A Minibinder at the Strand Edge of a VOC Domain

Target, a VOC domain-containing protein (possibly a single domain of it) from unclassified Candidatus Omnitrophota: MRIGHIGISVSDLKRSTAFYKKHFGLVCEEKYHIENKGMTIALLKKGDFILELFEFKKFKPLPKYRRTLDSDLKTLGVKHFSVEVYDILKTFEKFKKTKVPFEKELQTFNNGARYFFIKDPDGILIEIMSKP

Starting binder, 68 residues: SLERLVSRYLRQFVREVKANGIEMSAQAKRSVKRRAIRYVRERAPGGDVRREIRRFFRRRFAMLMSYV

Computed backbone of the complex, before any changes:
Amino acid sequence: MRIGHIGISVSDLKRSTAFYKKHFGLVCEEKYHIENKGMTIALLKKGDFILELFEFKKFKPLPKYRRTLDSDLKTLGVKHFSVEVYDILKTFEKFKKTKVPFEKELQTFNNGARYFFIKDPDGILIEIMSKP
Amino acid sequence: SLERLVSRYLRQFVREVKANGIEMSAQAKRSVKRRAIRYVRERAPGGDVRREIRRFFRRRFAMLMSYV
């Protein structure tokens, strides 16, 4: 058993596709349009990882109680997804040179594992963590 | 050839998908074709090529129907 994909809704498919390609190397390989639902879907892929981006003509913005890590953790439902990287210090410095917002700057757990949090263009939380 | 056989199944698949209200981009058609060919080559050395093509497109169709 393994996770097949992760889906997120976004306000601007072109903007989000560019964001995930630039920062994570996810490439849009498939796009589908469903006119009667006002929905467009992009499948972004890197290796076995699949990120589904949903764009609706009408959408609800990310609620304020999901816009910070602390408040989102207290909200029932799926929280965030994480991306493991080999060189987290290099990755952190790379993101610091961009305008991508941080929710948490680089942190270290007591066991030595390191992580930080960024936000995508819609405020969706992404955890970046060191590979074991 | 495998490519020509997959292309025939793809054309039918695109029609069925469209009949269910889903428009595939040209890029999606090319990607699905490449993935179908790769899937069959990995699974059907000495096996039933047509069955593996049908299995690939059936799985893909089920996925797309989850959007509708």

The site centres on a target strand running from Cys28 to Ile34, with Ile41, Leu43, Lys45, Glu52 and Phe54 on other strands and Glu35 and Lys37 in helical structure. A binder loop pairs backbone to backbone with the central strand, while the binder's second and third helices supply side-chain contacts. All structures and effects on binding here are computed estimates, not measurements. Substitutions always refer to the binder, and each variant is made from and compared with the current lead, initially the starting design.

1. E23S+Q27Y. Binder loop residue Glu23 pairs its backbone with target His33; Gln27, in the second helix, hydrogen-bonds to the backbone of target Cys28 and rests against Glu29. Following these substitutions, the complex shows impaired predicted binding. No reliable pose emerges. Serine can make the same backbone bond, so the rigid tyrosine ring is a plausible suspect, though untested alone.

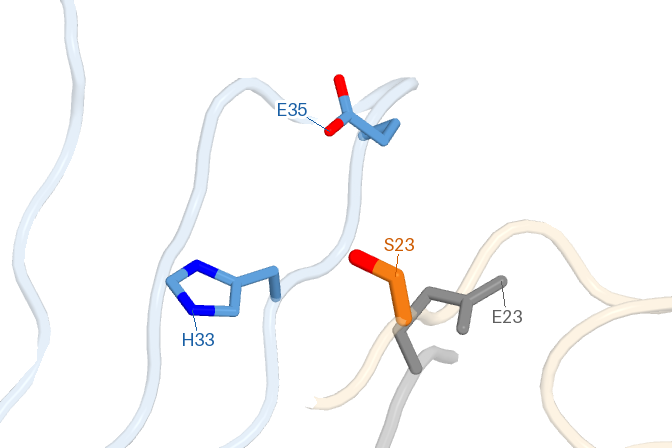
E23S beside target His33 and Glu35, with the old side chain gray, the new one orange and target residues blue. Dashes in these pictures mark polar contacts in a single prediction; some don't hold up in repeat predictions, and the text doesn't count them.

2. I22Q+E23A. Binder Ile22 lies against target Tyr32 and Ile34, next to the backbone link between binder Glu23 and target His33. Against the current lead, the variant loses heavily on predicted affinity. Its placement is uncertain. A polar amide may be a poor partner for the two hydrophobic side chains that isoleucine covers.

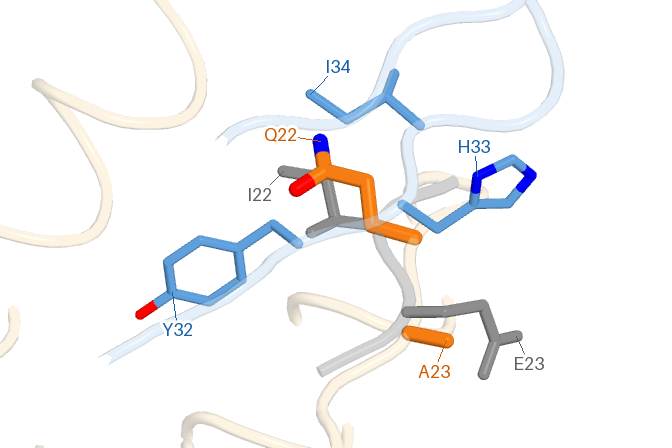
I22Q+E23A with target Tyr32, His33 and Ile34.

3. L64K+Y67L. In the binder's third helix, Leu64 contacts target Tyr32. Binder Tyr67 sits against target Ile41, Glu52 and Phe54, hydrogen-bonds to Glu52, and reaches Lys37 through its backbone. Predicted binding moves sharply downward, and the complex cannot be modelled with confidence. Adding a charge and removing a ring could each spoil this largely nonpolar patch.

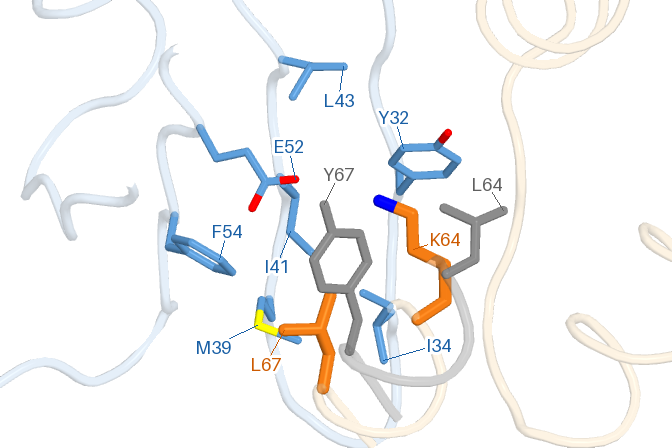
L64K+Y67L with target Tyr32, Ile41, Glu52 and Phe54.

4. R60M+Y67G. Binder Arg60, in the third helix, forms a salt bridge with target Glu30 near the like-charged Lys45; binder Tyr67 covers target Ile41 and Phe54. Carrying both substitutions, the binder forms a far weaker predicted interaction than the current lead. No dependable pose results. Any relief of charge repulsion is probably outweighed by giving up the salt bridge and the whole aromatic side chain.

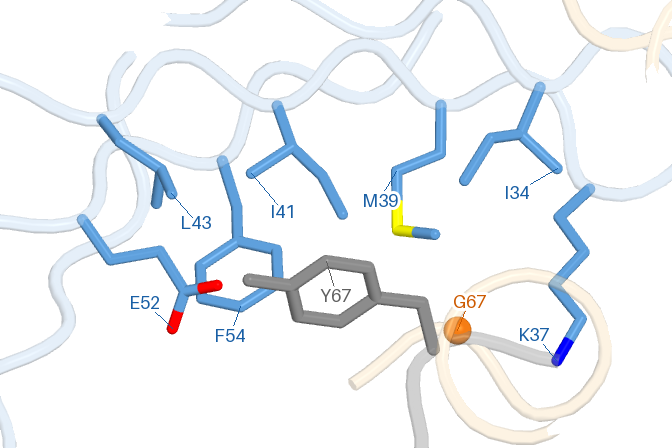
Y67G with target Ile41, Leu43, Glu52 and Phe54.

5. Q27F+L64P. Binder Gln27 meets target Cys28 and Glu29, and binder Leu64 leans on target Tyr32. The variant is expected to engage the target much less strongly than the current lead. Its docking is unresolved. Proline lacks the amide hydrogen a helix needs and may distort the third helix, while a ring at binder position 27 again accompanies a loss.

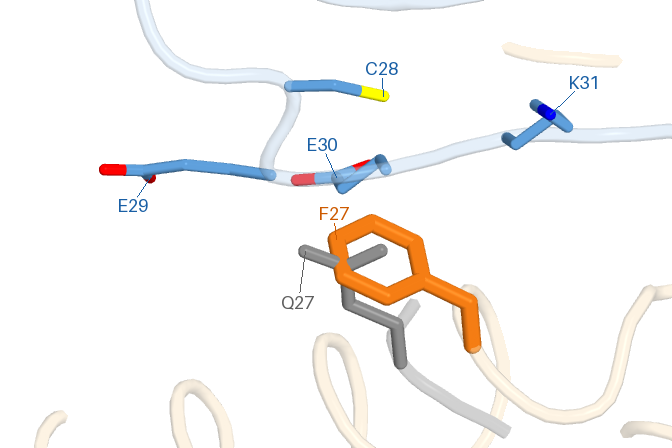
Q27F with target Cys28, Glu29, Glu30 and Lys31.

6. E23K+S31F. Binder Glu23 holds target His33 through the backbone; binder Ser31, in the second helix, only grazes target Glu29 and Glu30. On the computed evidence, this pair is a loss for binding. There is no trustworthy pose to inspect. Phenylalanine may be too large for the space over the glutamates, and the charge reversal cannot be judged separately.

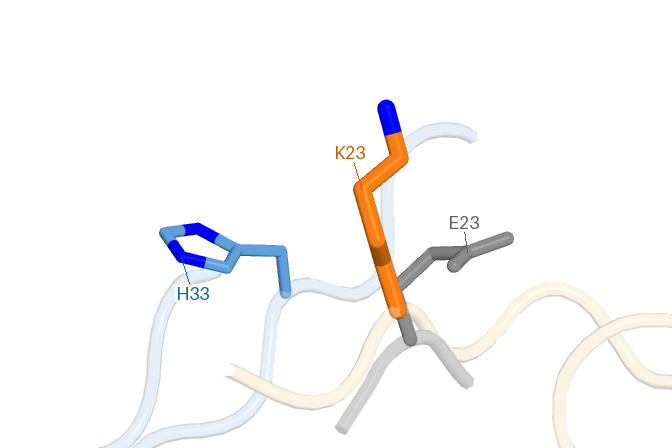
E23K beside target His33.

7. E23N+Y67F. Binder Glu23 pairs with target His33, and binder Tyr67 combines ring packing with a hydrogen bond to target Glu52. With these substitutions, the complex shows impaired predicted binding and no well-defined arrangement. Phenylalanine surrenders the hydroxyl without adding surface in return, which may explain part of the decline.

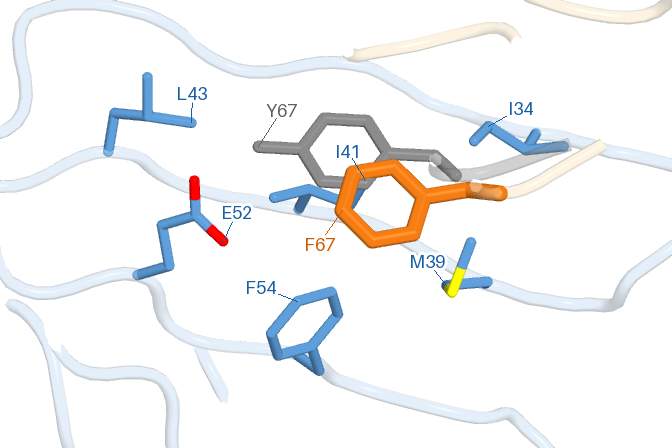
Y67F with target Ile41, Leu43, Glu52 and Phe54.

8. R35Y+Y67W. Binder Arg35, in the second helix, makes a salt bridge with target Glu29 but presses against the positive Lys45. Binder Tyr67 contacts target Ile41, Glu52 and Phe54. The variant wins on predicted affinity and becomes the current lead. Binder Tyr35 hydrogen-bonds to target Glu29, and binder Trp67 spreads across target Tyr32, Ile41, Leu43 and Phe54, keeping the backbone bond to Lys37 but not the bond to Glu52. Binder Ser31 also gains a hydrogen bond and packing with target Glu30. Broader hydrophobic coverage and less charge repulsion may both contribute.

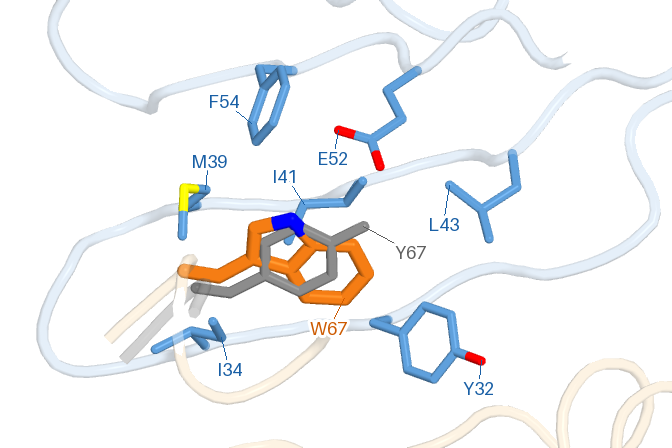
Y67W with target Tyr32, Ile41, Leu43 and Phe54.

9. Q27M+S31A. Binder Gln27 hydrogen-bonds to the backbone of target Cys28, and binder Ser31 to target Glu30. Predicted binding moves upward, and both substitutions are carried forward. Binder Met27 lies along target Cys28, Glu29 and Glu30, while binder Ala31 only brushes the glutamates. Binder Tyr35 adds packing on target Glu30 and a hydrogen bond to Lys45, although binder Trp67 leaves target Leu43. A flexible chain and a small, helix-favoring neighbor may seat the helix well enough to repay the lost polar bonds.

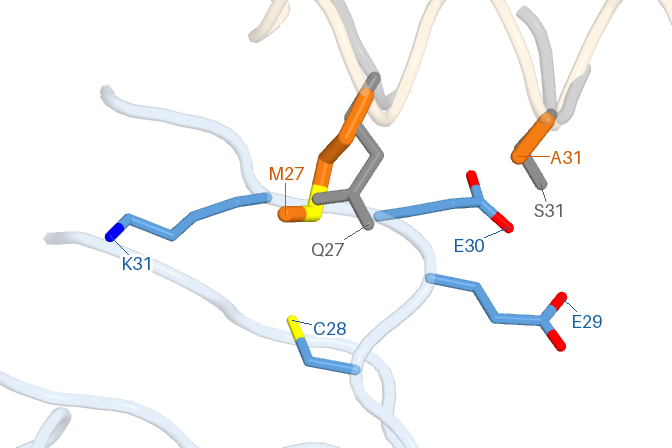
Q27M+S31A with target Cys28, Glu29, Glu30 and Lys31.

10. M24I+S25D. In the binder loop, Met24 touches target Tyr32, and Ser25 grips target Lys31 by packing and by hydrogen bonds to its backbone. Carrying this pair, the binder forms a weaker predicted interaction than the current lead. Binder Ile24 keeps the Tyr32 contact, but binder Asp25 scarcely reaches Lys31. Aspartate has no hydroxyl to donate a hydrogen bond, and the lost strand pairing probably outweighs added packing by binder Glu23 on target His33 and binder Trp67 on target Leu43.

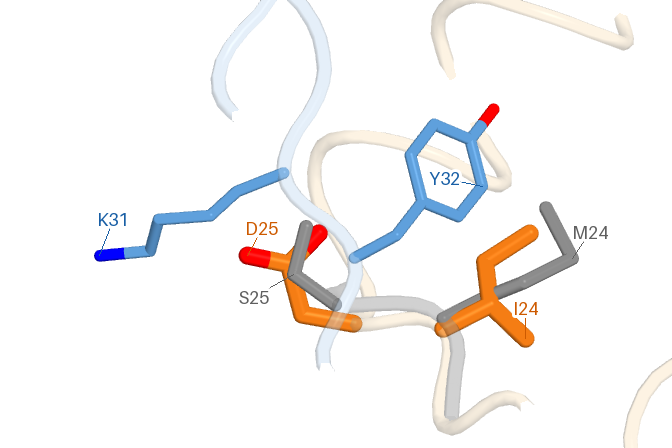
M24I+S25D with target Lys31 and Tyr32.

11. E23L+V32H. Binder Glu23 bonds to the backbone of target His33; binder Val32, in the second helix, lies at the fringe of target Glu30 and Tyr32. The variant is expected to engage the target about as strongly as the current lead, which is retained. Binder Leu23 keeps the backbone bond and rests on target His33 and Glu35, binder His32 meets target Tyr32, and binder Gly21 pairs with target Glu35. Binder Trp67 trades target Phe54 for Ile34, which may offset these additions; more contacts need not mean better binding.

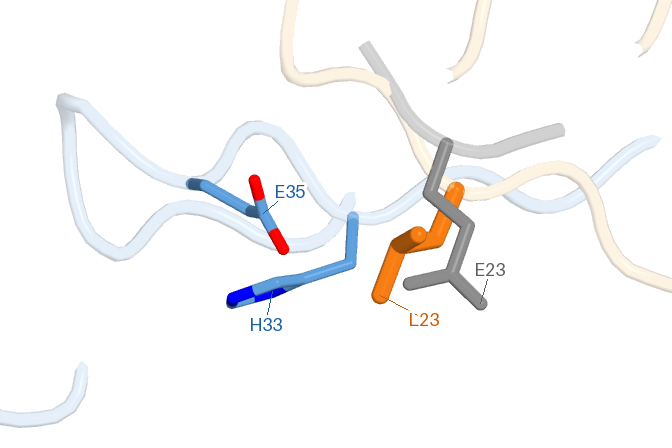
E23L with target His33 and Glu35.

12. M24Y+Y35G. Binder Met24 contacts target Tyr32, while binder Tyr35 hydrogen-bonds to target Glu29 and Lys45 and lies against Glu30. By the prediction, this pair is a large loss for binding. The binder finds no convincing position. Glycine removes the side chain linking those charged residues and may loosen the helix; the tyrosine's share is unknown.

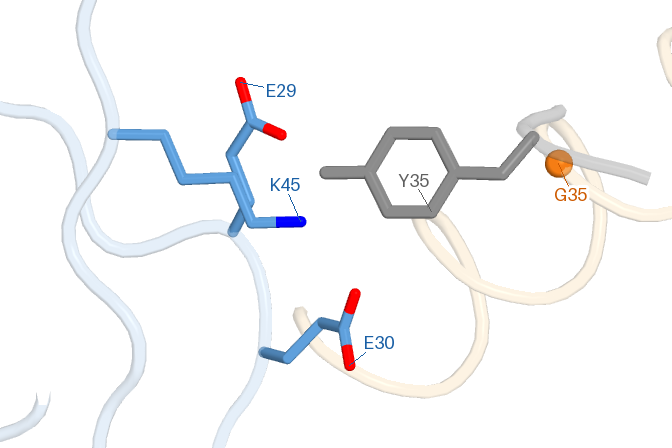
Y35G with target Glu29, Glu30 and Lys45.

13. Y35R+W67Y. Binder Tyr35 spans target Glu29, Glu30 and Lys45, and binder Trp67 covers target Tyr32, Ile41 and Phe54. Following this return to the starting residues, the complex shows impaired predicted binding. Binder Arg35 forms salt bridges with both glutamates but again crowds target Lys45. Binder Tyr67 regains the bond to target Glu52 and loses Tyr32. This supports the pair from variant 8 without separating its members, and suggests that salt bridges beside a like charge can be poor value.

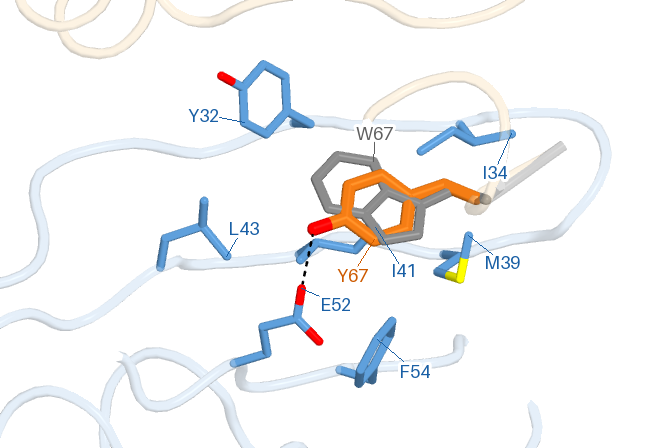
W67Y with target Tyr32, Ile41, Glu52 and Phe54.

14. E23D+A31V. Binder Glu23 pairs with target His33, and binder Ala31 sits just off target Glu29 and Glu30. Against the current lead, the variant loses on predicted affinity. Binder Asp23 preserves the backbone bond, and binder Val31 presses on both glutamates. However, binder Met27 and Tyr35 lose target Glu30, and binder Arg34 loses a salt bridge with target Glu29. The branched valine may prop the helix away from the strand.

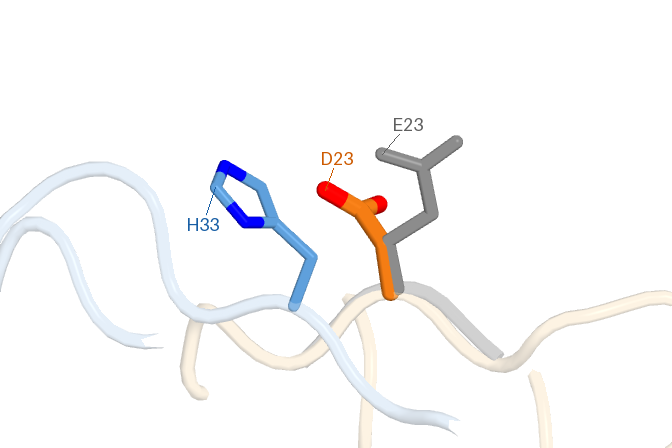
E23D beside target His33.

15. S25N+W67M. Binder Ser25 hydrogen-bonds to the backbone of target Lys31, and binder Trp67 lies on target Tyr32, Ile41 and Phe54. Predicted binding turns steeply downward, with no credible pose. Methionine is hydrophobic but lacks the broad face of tryptophan, and asparagine may not reproduce serine's short reach to the backbone.

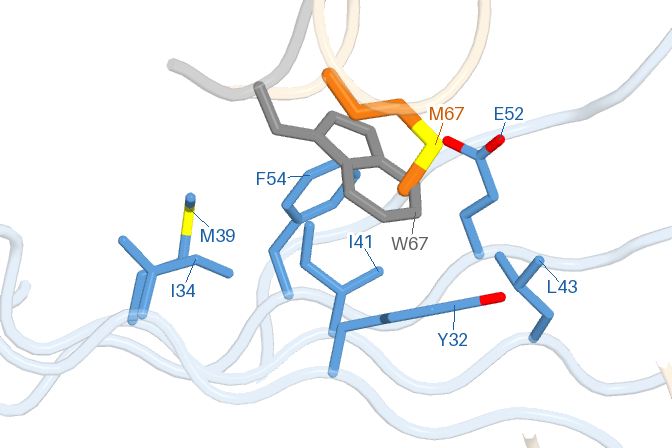
W67M with target Tyr32, Ile41, Leu43 and Phe54.

16. E23P+V68S. Binder Glu23 pairs with target His33; the binder's terminal Val68 touches target Ile34 and bonds to Lys37 through its backbone. With both substitutions, the predicted interaction is far weaker than that of the current lead, and its geometry is uncertain. Proline cannot donate a backbone hydrogen bond, so it probably disrupts the pairing, while serine offers Ile34 little nonpolar surface.

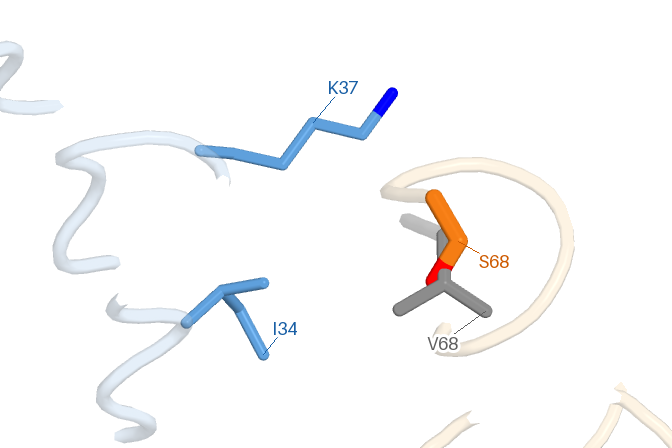
V68S with target Ile34 and Lys37.

17. G21L+W67V. Binder loop residue Gly21 skims target His33, Ile34 and Glu35, and binder Trp67 covers target Tyr32, Ile41 and Phe54. The variant is expected to engage the target far less strongly than the current lead. Binder Leu21 meets target Asn36, while binder Val67 reaches only target Ile41 and Glu52. The second helix also sheds contacts with target Cys28, Glu29 and Glu30. A smaller anchor, a bulkier loop or both appear to shift the binder.

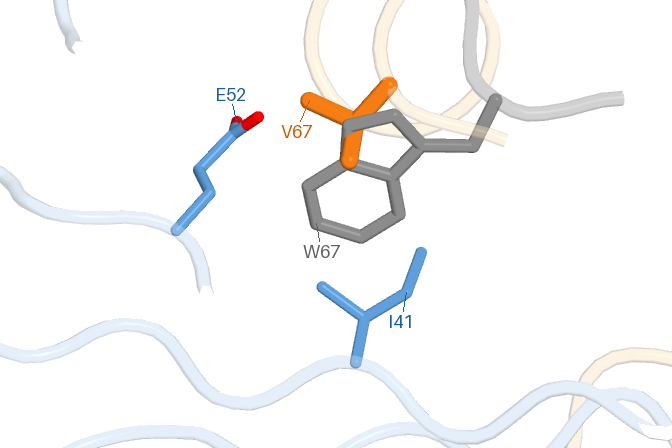
W67V with target Ile41 and Glu52, the old binder laid onto the new pose.

18. A28I+A31M. In the binder's second helix, Ala28 nestles against target Glu30 and Tyr32, and Ala31 lightly touches target Glu29 and Glu30. As modelled, the pair is a major loss for binding. No pose is firmly established. Both substitutions add bulk where the helix approaches the strand, so crowding is the likely cause.

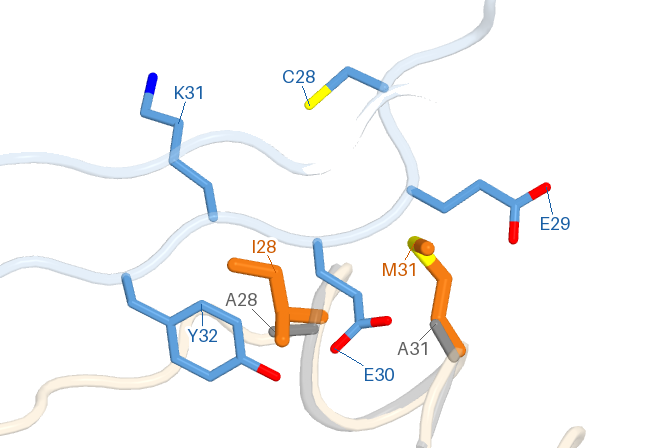
A28I+A31M with target Glu29, Glu30 and Tyr32, the variant laid onto the earlier design's pose.

19. E23K+S25T. Binder Glu23 and Ser25 pair with target His33 and Lys31, respectively. Following these substitutions, the complex shows improved predicted binding, and the variant becomes the current lead. Binder Lys23 and Thr25 keep the same contacts; binder Trp67 regains target Leu43, and binder Arg34 loses its salt bridge with target Glu29. These contacts do not clearly explain the gain. Threonine retains the hydroxyl and favors extended backbones, so it may steady the pairing. E23K also appears in the weaker variant 6, but neither variant isolates it.

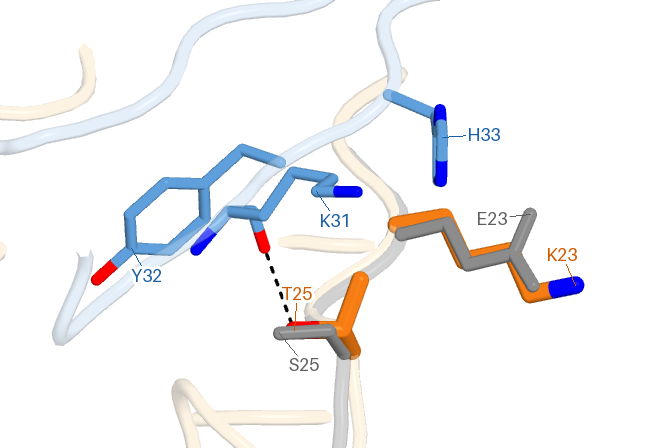
E23K+S25T with target Lys31, Tyr32 and His33.

Variant 19 is the best design overall. It carries E23K+S25T+Q27M+S31A+R35Y+Y67W and, with a confidently modelled interface, is predicted to bind far better than the start.

Final binder: SLERLVSRYLRQFVREVKANGIKMTAMAKRAVKRYAIRYVRERAPGGDVRREIRRFFRRRFAMLMSWV

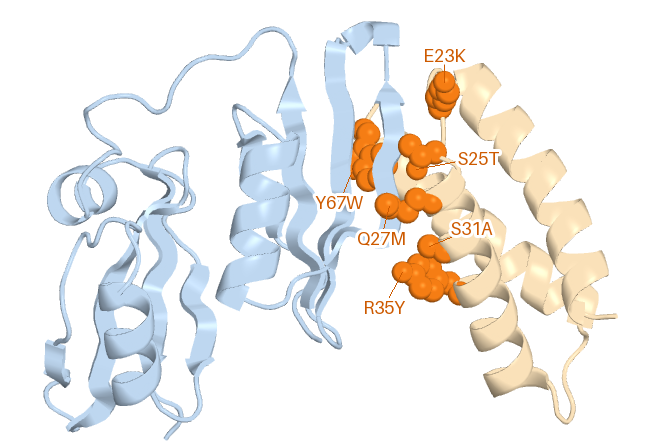
The final complex, with the target pale blue, the binder pale orange and side chains that differ from the start as orange spheres.

The predictions favor a binder that pairs with the target's strand and covers the hydrophobic surface beside it. Binder positions 23 and 25 supply backbone bonds to target His33 and Lys31. Position 23 appears to accept lysine, glutamate or leucine, while position 25 favors a small hydroxyl residue, threonine or serine. Tryptophan at binder position 67 covers target Tyr32, Ile34, Ile41, Leu43 and Phe54, supported by nonpolar residues at binder positions 22, 24, 64 and 68.

Over target Cys28, Glu29, Glu30 and Lys45, the predictions favor a flexible methionine at binder position 27, alanines at 28 and 31, and a neutral, hydrogen-bonding tyrosine at 35, with binder Arg60 keeping its salt bridge to Glu30. Because all substitutions come in pairs, these preferences remain inferences. The features to avoid are proline in the pairing loop or third helix, rings at binder position 27, bulk at 28 and 31, polar replacements in the hydrophobic cluster, and smaller side chains at 67.